Nanobody design review: bacilliredoxin GK2368

The nanobody covers the N-terminal tail of bacilliredoxin GK2368 from Geobacillus kaustophilus, the helical stretch that follows it, and parts of the neighbouring loops. Aromatic and aliphatic side chains make up much of this surface, with polar groups among them.

Target sequence: MFQFQFPLYNDIVEQARREAVEAGFEELRTPEDVDAAFRRPGTTLVLINSVCGCAGGIARPAAAHAVHYDKRPDHLVTVFAGQDKEATARAREYFVGEPPSSPSFALLKDGKLCAMLHRHDIEGHEPVAVVQKLQALFDEYCEEV

Starting nanobody: EVQLVESGGGLVQPGRSLTLSCAASGFTVSDYYMGWYRQAPGKQRELVALIIGSLTSYADSVKGRFTISRDNAKNSIYLQMNSLRPEDTALYYCAKIETTDGVLDPDAEVYWGQGTQVTVSS

Folding the sequences together gives this model.
């Protein structure tokens, strides 16, 4: 006999959202939120958030640390794969030529994709290695603050 | 073959602590939602703790007293039970919970161990 409790699952999802927000990322919940955010001039780092283990163990911690750097994106935003499906699908339309993956990071400049870190760049790697990859992208595309 | 082997149950006095262990084989625990369920006599089985990645959640009845954890090297999960009460008396099951595209479905398939008995009485 099996009984699943939605409250515990909802709590997991809310924790994952809170971790991204506390790291400074603005949640984009709708396609309209995505379009508005991606219209902003300058550099935008997009975290494709997820409830999976490497999102929590690697991606979100790396994001939180990487943004404390001299060169950093002008805007930090996030979409939640599997939860905010329409927003995530809309964001992925901007990631021209890239397959979907989560967790992942996308760096945009003036609304155009510059680079991505995919799940395979995150899963199985140490958080510090992902931080270094992110900061290398910031060095390449972002202005000193 | 998926196997889940619970251990660490026993008879304890109220207010004491107990640690349950669940050794998993046939899959990697870090890839799945893992949980602890319990079934008290005459009651339905209830989920009391859930873990995925670094995220955990607890039933209100055990919050602040129970802690779920995972050891990836041992492919195991644990339940630390503090401040035990008579109402915590139950058969405790380790569970692997399937997802659909990373989303936990109410109809999700759950794989169970045999359970380990916890009895809290004076």
């Amino acid at each position: 006999m099996f009984q699943f409790q939605f409250p515990l699952y909802n709590d997991i999802v809310e924790q994952a959202r809170r971790e991204a927000v506390e790291a400074g990322f603005e949640e984009l919940r709708t396609p309209e939120d995505v379009d508005a955010a991606f219209r902003r001039p300058g550099t935008t780092l997009v975290l494709i958030n997820s409830v999976c283990g490497c999102a929590g163990g690697i991606a979100r911690p790396a994001a939180a640390h990487a943004v404390h750097y001299d060169k950093r994106p002008d805007h930090l935003v996030t979409v939640f794969a599997g939860q905010d499906k329409e927003a995530t699908a809309r964001a992925r339309e901007y990631f021209v030529g890239e397959p979907p993956s989560s967790p992942s990071f996308a760096l945009l400049k003036d609304g155009k994709l510059c680079a991505m870190l995919h799940r395979h760049d995150i899963e199985g790697h140490e958080p510090v290695a992902v931080v270094q990859k992110l900061q290398a992208l910031f060095d390449e595309y972002c202005e000193e603050v | 073959e998926v196997q889940l082997v619970e251990s660490g149950g026993g008879l304890v006095q109220p207010g004491r602590s107990l640690t349950l262990s669940c050794a998993a084989s046939g899959f990697t625990v870090s890839d799945y939602y893992m949980g602890w369920y319990r079934q008290a006599p005459g009651k339905q089985r209830e989920l009391v703790a859930l873990i995925i990645g670094s995220l955990t959640s607890y039933a209100d009845s055990v919050k602040g007293r129970f802690t779920i954890s995972r050891d990836n090297a041992k492919n195991s999960i644990y339940l630390q039970m503090n401040s035990l009460r008579p109402e915590d008396t139950a058969l405790y099951y380790c569970a692997k919970i399937e997802t659909t595209d990373g989303v936990l479905d109410p109809d999700a398939e759950v794989y169970w161990g045999q359970g380990t008995q916890v009895t809290v009485s004076s």

The target's tail presents F2, F4 and Q5, and the helical stretch presents F6, L8, Y9, D11, I12, Q15 and A16. Nearby loops add V51, C52 and G82. All structures and effects on binding here are computed, not measured, and reflect how a structure prediction model judges the interface. Each round edits the incumbent, the best design so far, and is compared with it.

Round 1. Y33V, in CDR1, leaves computed binding about the same. The tyrosine lies against target Y9, whereas valine finds no lasting partner. Binder I52 picks up target Y9 and V51, and binder I97 reaches target F2, which may make up for the missing ring. The starting design remains the incumbent.

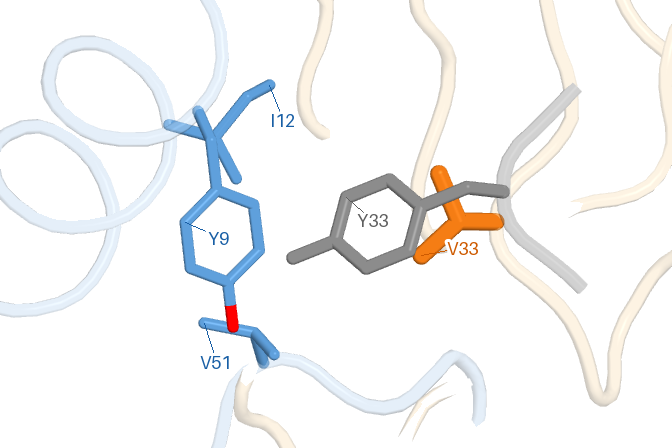
Y33V beside target Y9, I12 and V51, with the old side chain in gray, the new one in orange and target residues in blue. Here and below, any dashes link polar atoms that lie close in one sampled model; some don't hold up in repeat predictions, and the text doesn't count them.

Round 2. With A108S, in CDR3, predicted affinity is higher. Alanine only grazes target F2, and serine has no consistent contact, so the contacts do not explain the gain. A small polar group may suit the loop's shape or its exposure to water. A108S is carried forward.

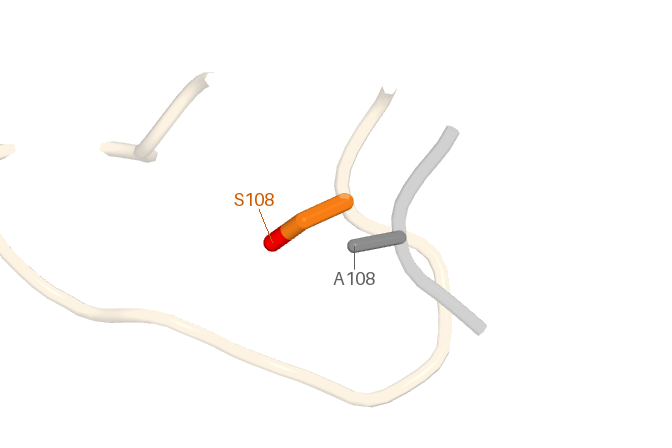
A108S, with no target residue near enough to be drawn.

Round 3. S57M, in CDR2, sends computed binding sharply down. Serine nestles among target L8, D11 and I12, hydrogen bonding to D11 and to the backbone of L8. With methionine, the nanobody cannot be placed reliably, so there are no new contacts to interpret. The longer side chain probably does not fit, and it lacks the hydroxyl. S57 stays.

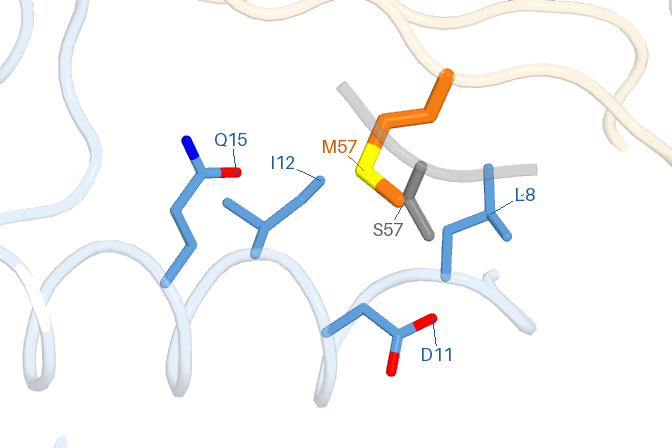
S57M with target L8, D11, I12 and Q15.

Round 4. L104M, in CDR3, makes little difference to predicted affinity. Leucine touches target Y9 in the incumbent, and methionine reaches both F4 and Y9. Binder Y37, L47 and L50 add contacts with target F2, Q5 and F4, respectively. One hydrophobic side chain seems simply to stand in for another, and the edit is not kept.

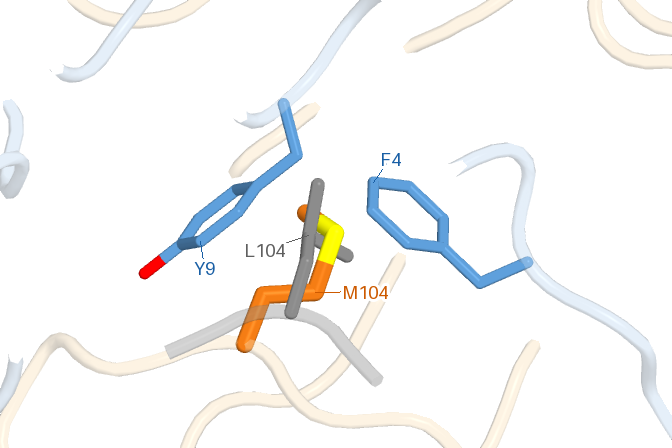
L104M with target F4 and Y9.

Round 5. Computed binding goes up with L104I. Isoleucine keeps the contact with target Y9 and adds target F2, while binder L50 also settles against Y9. Branching closer to the backbone may fit these aromatic rings better in this version of the nanobody. L104I joins A108S in the incumbent.

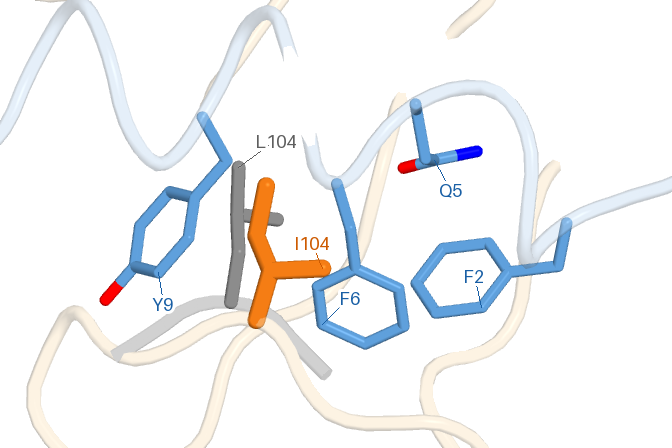
L104I with target F2, Q5, F6 and Y9.

Round 6. Y33F/P106K, spanning CDR1 and CDR3, gives higher predicted affinity. Phenylalanine meets target Y9, I12 and V51, just as tyrosine does in the incumbent, but brings no hydroxyl to this largely nonpolar patch. Proline rests on target F6, a contact that lysine gives up without forming a stable replacement. This round alone cannot divide the credit, and both edits are carried forward.

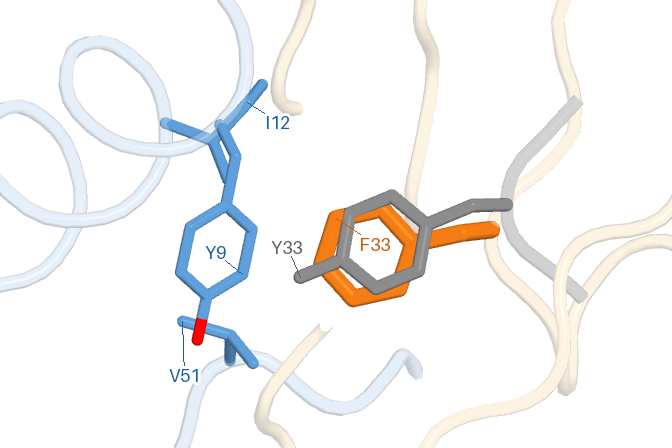
Y33F with target Y9, I12 and V51.

Round 7. After I104L, computed binding is essentially unchanged. Both isomers touch target F4 and Y9. Binder S108 and V110 gain target F4, while binder F33 loses target I12 and binder L50 loses target Y9. The advantage of isoleucine in round 5 does not recur, so it may depend on the surrounding sequence. The incumbent keeps I104.

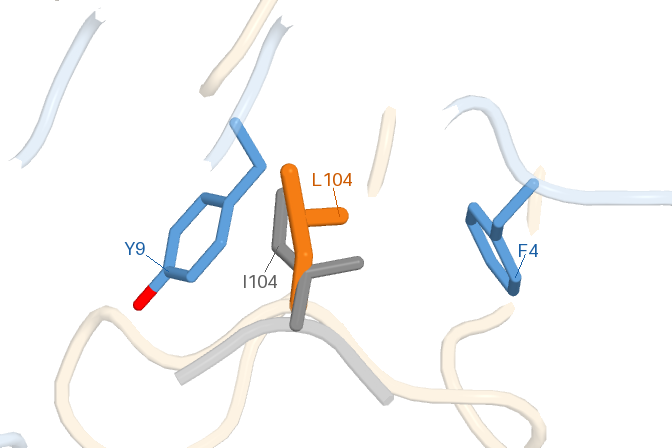
I104L with target F4 and Y9.

Round 8. Predicted affinity holds about level with T56R, in CDR2. Either residue hydrogen bonds to target Q15 through its backbone, which probably explains why such different side chains are tolerated. A new contact between binder R45 and target F2 brings no evident benefit. T56 stays.

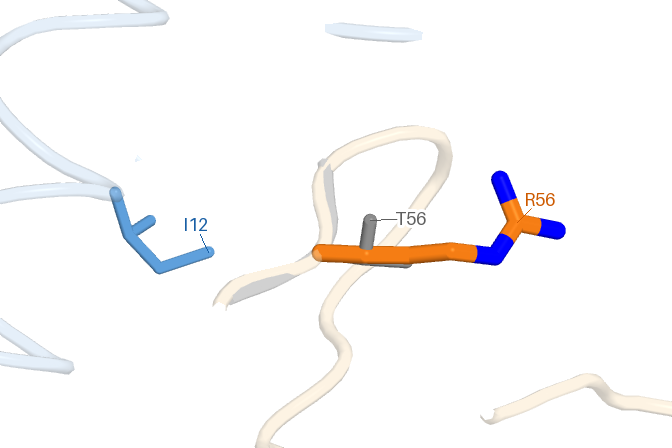
T56R with target I12.

Round 9. F33Y lowers predicted affinity. Tyrosine keeps target Y9 and V51 but loses I12, and binder L55 parts from target Q15. New hydrogen bonds from binder Y37 to target Q5 and from binder S54 to the backbone of target G56 do not compensate, nor does binder V103 reaching target Y9. This reversal isolates position 33 and supports a contribution from phenylalanine in round 6. The hydroxyl may cost about as much as the ring provides, which would also account for valine matching tyrosine in round 1. F33 is retained.

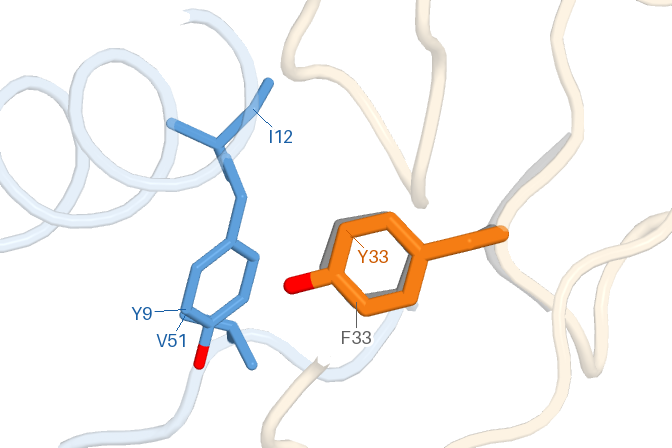
F33Y with target Y9, I12 and V51.

Round 10. With Y58W/A59F, in CDR2, computed binding drops steeply. Position 58 only brushes target L8 before and after, while F59 makes fuller contact with it than alanine does. Binder L50 gains target I12, binder I104 gains target F6, and binder S54 hydrogen bonds to target E19, but binder S57 loses its bond to the L8 backbone. The added bulk may disturb how CDR2 sits on the helix, although neither edit can be blamed separately. Both are dropped.

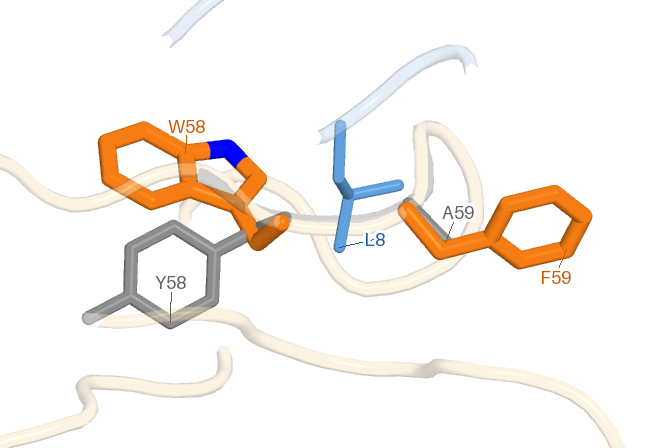
Y58W/A59F with target L8.

Round 11. Predicted affinity is far lower for G53Q/L55N, also in CDR2. Binder G53 scarcely reaches the target's own G53, whereas glutamine hydrogen bonds to that residue's backbone and lies against it and target G57. Asparagine at 55 keeps target I12 and Q15 but loses A16. Binder F33 also loses target Y9, and binder L50 trades target L8 and Y9 for I12. A salt bridge from binder K63 to target D11 and a contact from binder I97 to target F2 appear. Poorer hydrophobic cover of the helix plausibly outweighs the additions, but the edits are not tested apart. The incumbent stands.

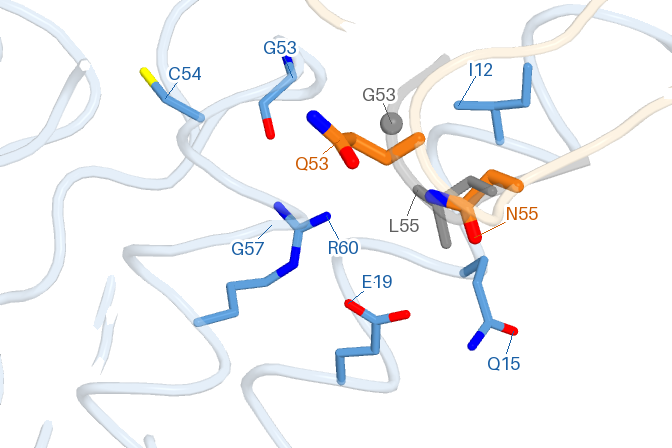
G53Q/L55N with target I12, Q15, E19, G53, C54, G57 and R60.

Round 12. F33Y/I104L takes computed binding down. Tyrosine keeps target Y9, I12 and V51, and leucine keeps target Y9 while exchanging F4 for F6. Binder L55 loses target Q15 and A16, and binder S57 loses its bond to the target L8 backbone. Gains elsewhere include a backbone hydrogen bond from binder G102 to target Q83. Rounds 7 and 9 point to the tyrosine as the likelier cause of the decline. Neither edit is kept.

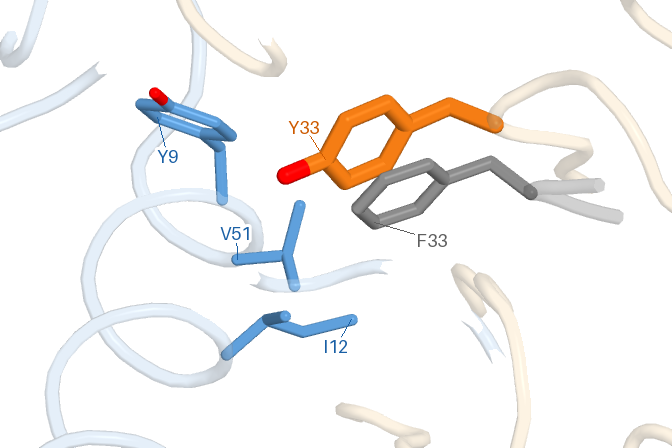
F33Y with target Y9, I12 and V51.

Round 13. V110I, in CDR3, has no clear effect on predicted affinity. Valine touches target F2, and isoleucine touches F4 instead. Binder R45 and I97 pick up target F2 and F4, respectively, and binder L47 gains a backbone hydrogen bond to target Q5 as binder S57 loses its bond to target L8. The contacts along the tail seem to rearrange without net benefit, and V110 stays.

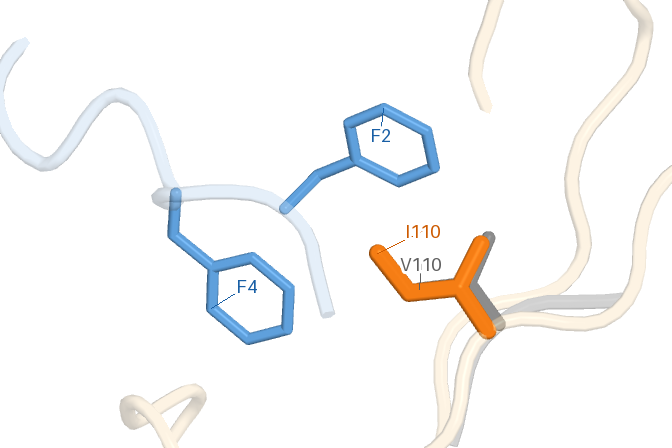
V110I with target F2 and F4.

Round 14. Computed binding stays about where it is with D31N, in CDR1. Aspartate sits near the similarly negative target E123, while asparagine has no persistent contact. Binder V103, I104 and K106 gain target Y9, F6 and F2, respectively, and binder S57 again loses its bond to target L8. Any repulsion from the aspartate appears to matter little, perhaps because water screens it. The incumbent is unchanged.

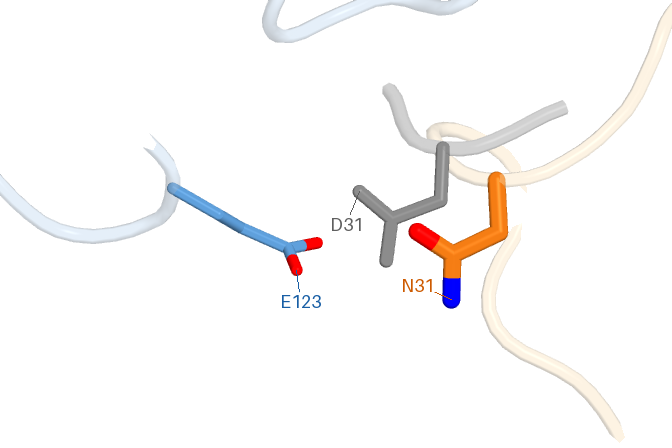
D31N with target E123.

The best design overall is the incumbent from round 6, which carries Y33F/L104I/P106K/A108S. Its predicted affinity is far higher than that of the start, and its interface is modelled with moderate confidence.

Final nanobody: EVQLVESGGGLVQPGRSLTLSCAASGFTVSDYFMGWYRQAPGKQRELVALIIGSLTSYADSVKGRFTISRDNAKNSIYLQMNSLRPEDTALYYCAKIETTDGVIDKDSEVYWGQGTQVTVSS

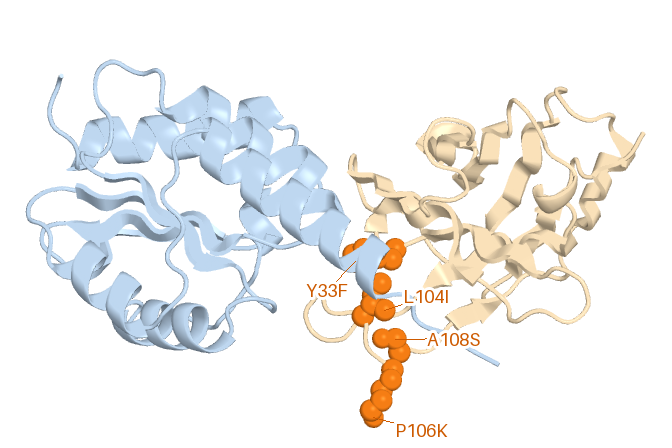
The whole final complex, with the target in pale blue, the binder in pale orange and side chains that differ from the start as orange spheres.

The predictions favor a binder that covers the target's helix with closely fitting nonpolar side chains. Binder position 33, facing target Y9, I12 and V51, does better with phenylalanine than with tyrosine. Binder L47, L50, I52 and L55 extend that cover from target L8 to A16, while binder Y37, V110 and W112 surround target F2, though most of these are not tested individually. Binder position 104 accepts leucine, methionine or isoleucine against target F4 and Y9, with isoleucine ahead of leucine in one background and level in another. Serine is favored over alanine at binder position 108 for reasons the contacts leave open, and the value of K106 alone is unknown.

At binder position 57, the predictions favor a small hydrogen-bonding serine beside target L8 and D11. Its size may matter more than its bond to the L8 backbone, which can disappear without a computed penalty. The edits tried at binder positions 31, 56 and 110 are tolerated but offer no clear gain. The largest predicted losses all come from CDR2, so the changes to avoid are methionine at 57, the bulkier aromatic pair at 58 and 59, and the polar pair at 53 and 55, even where they create new contacts.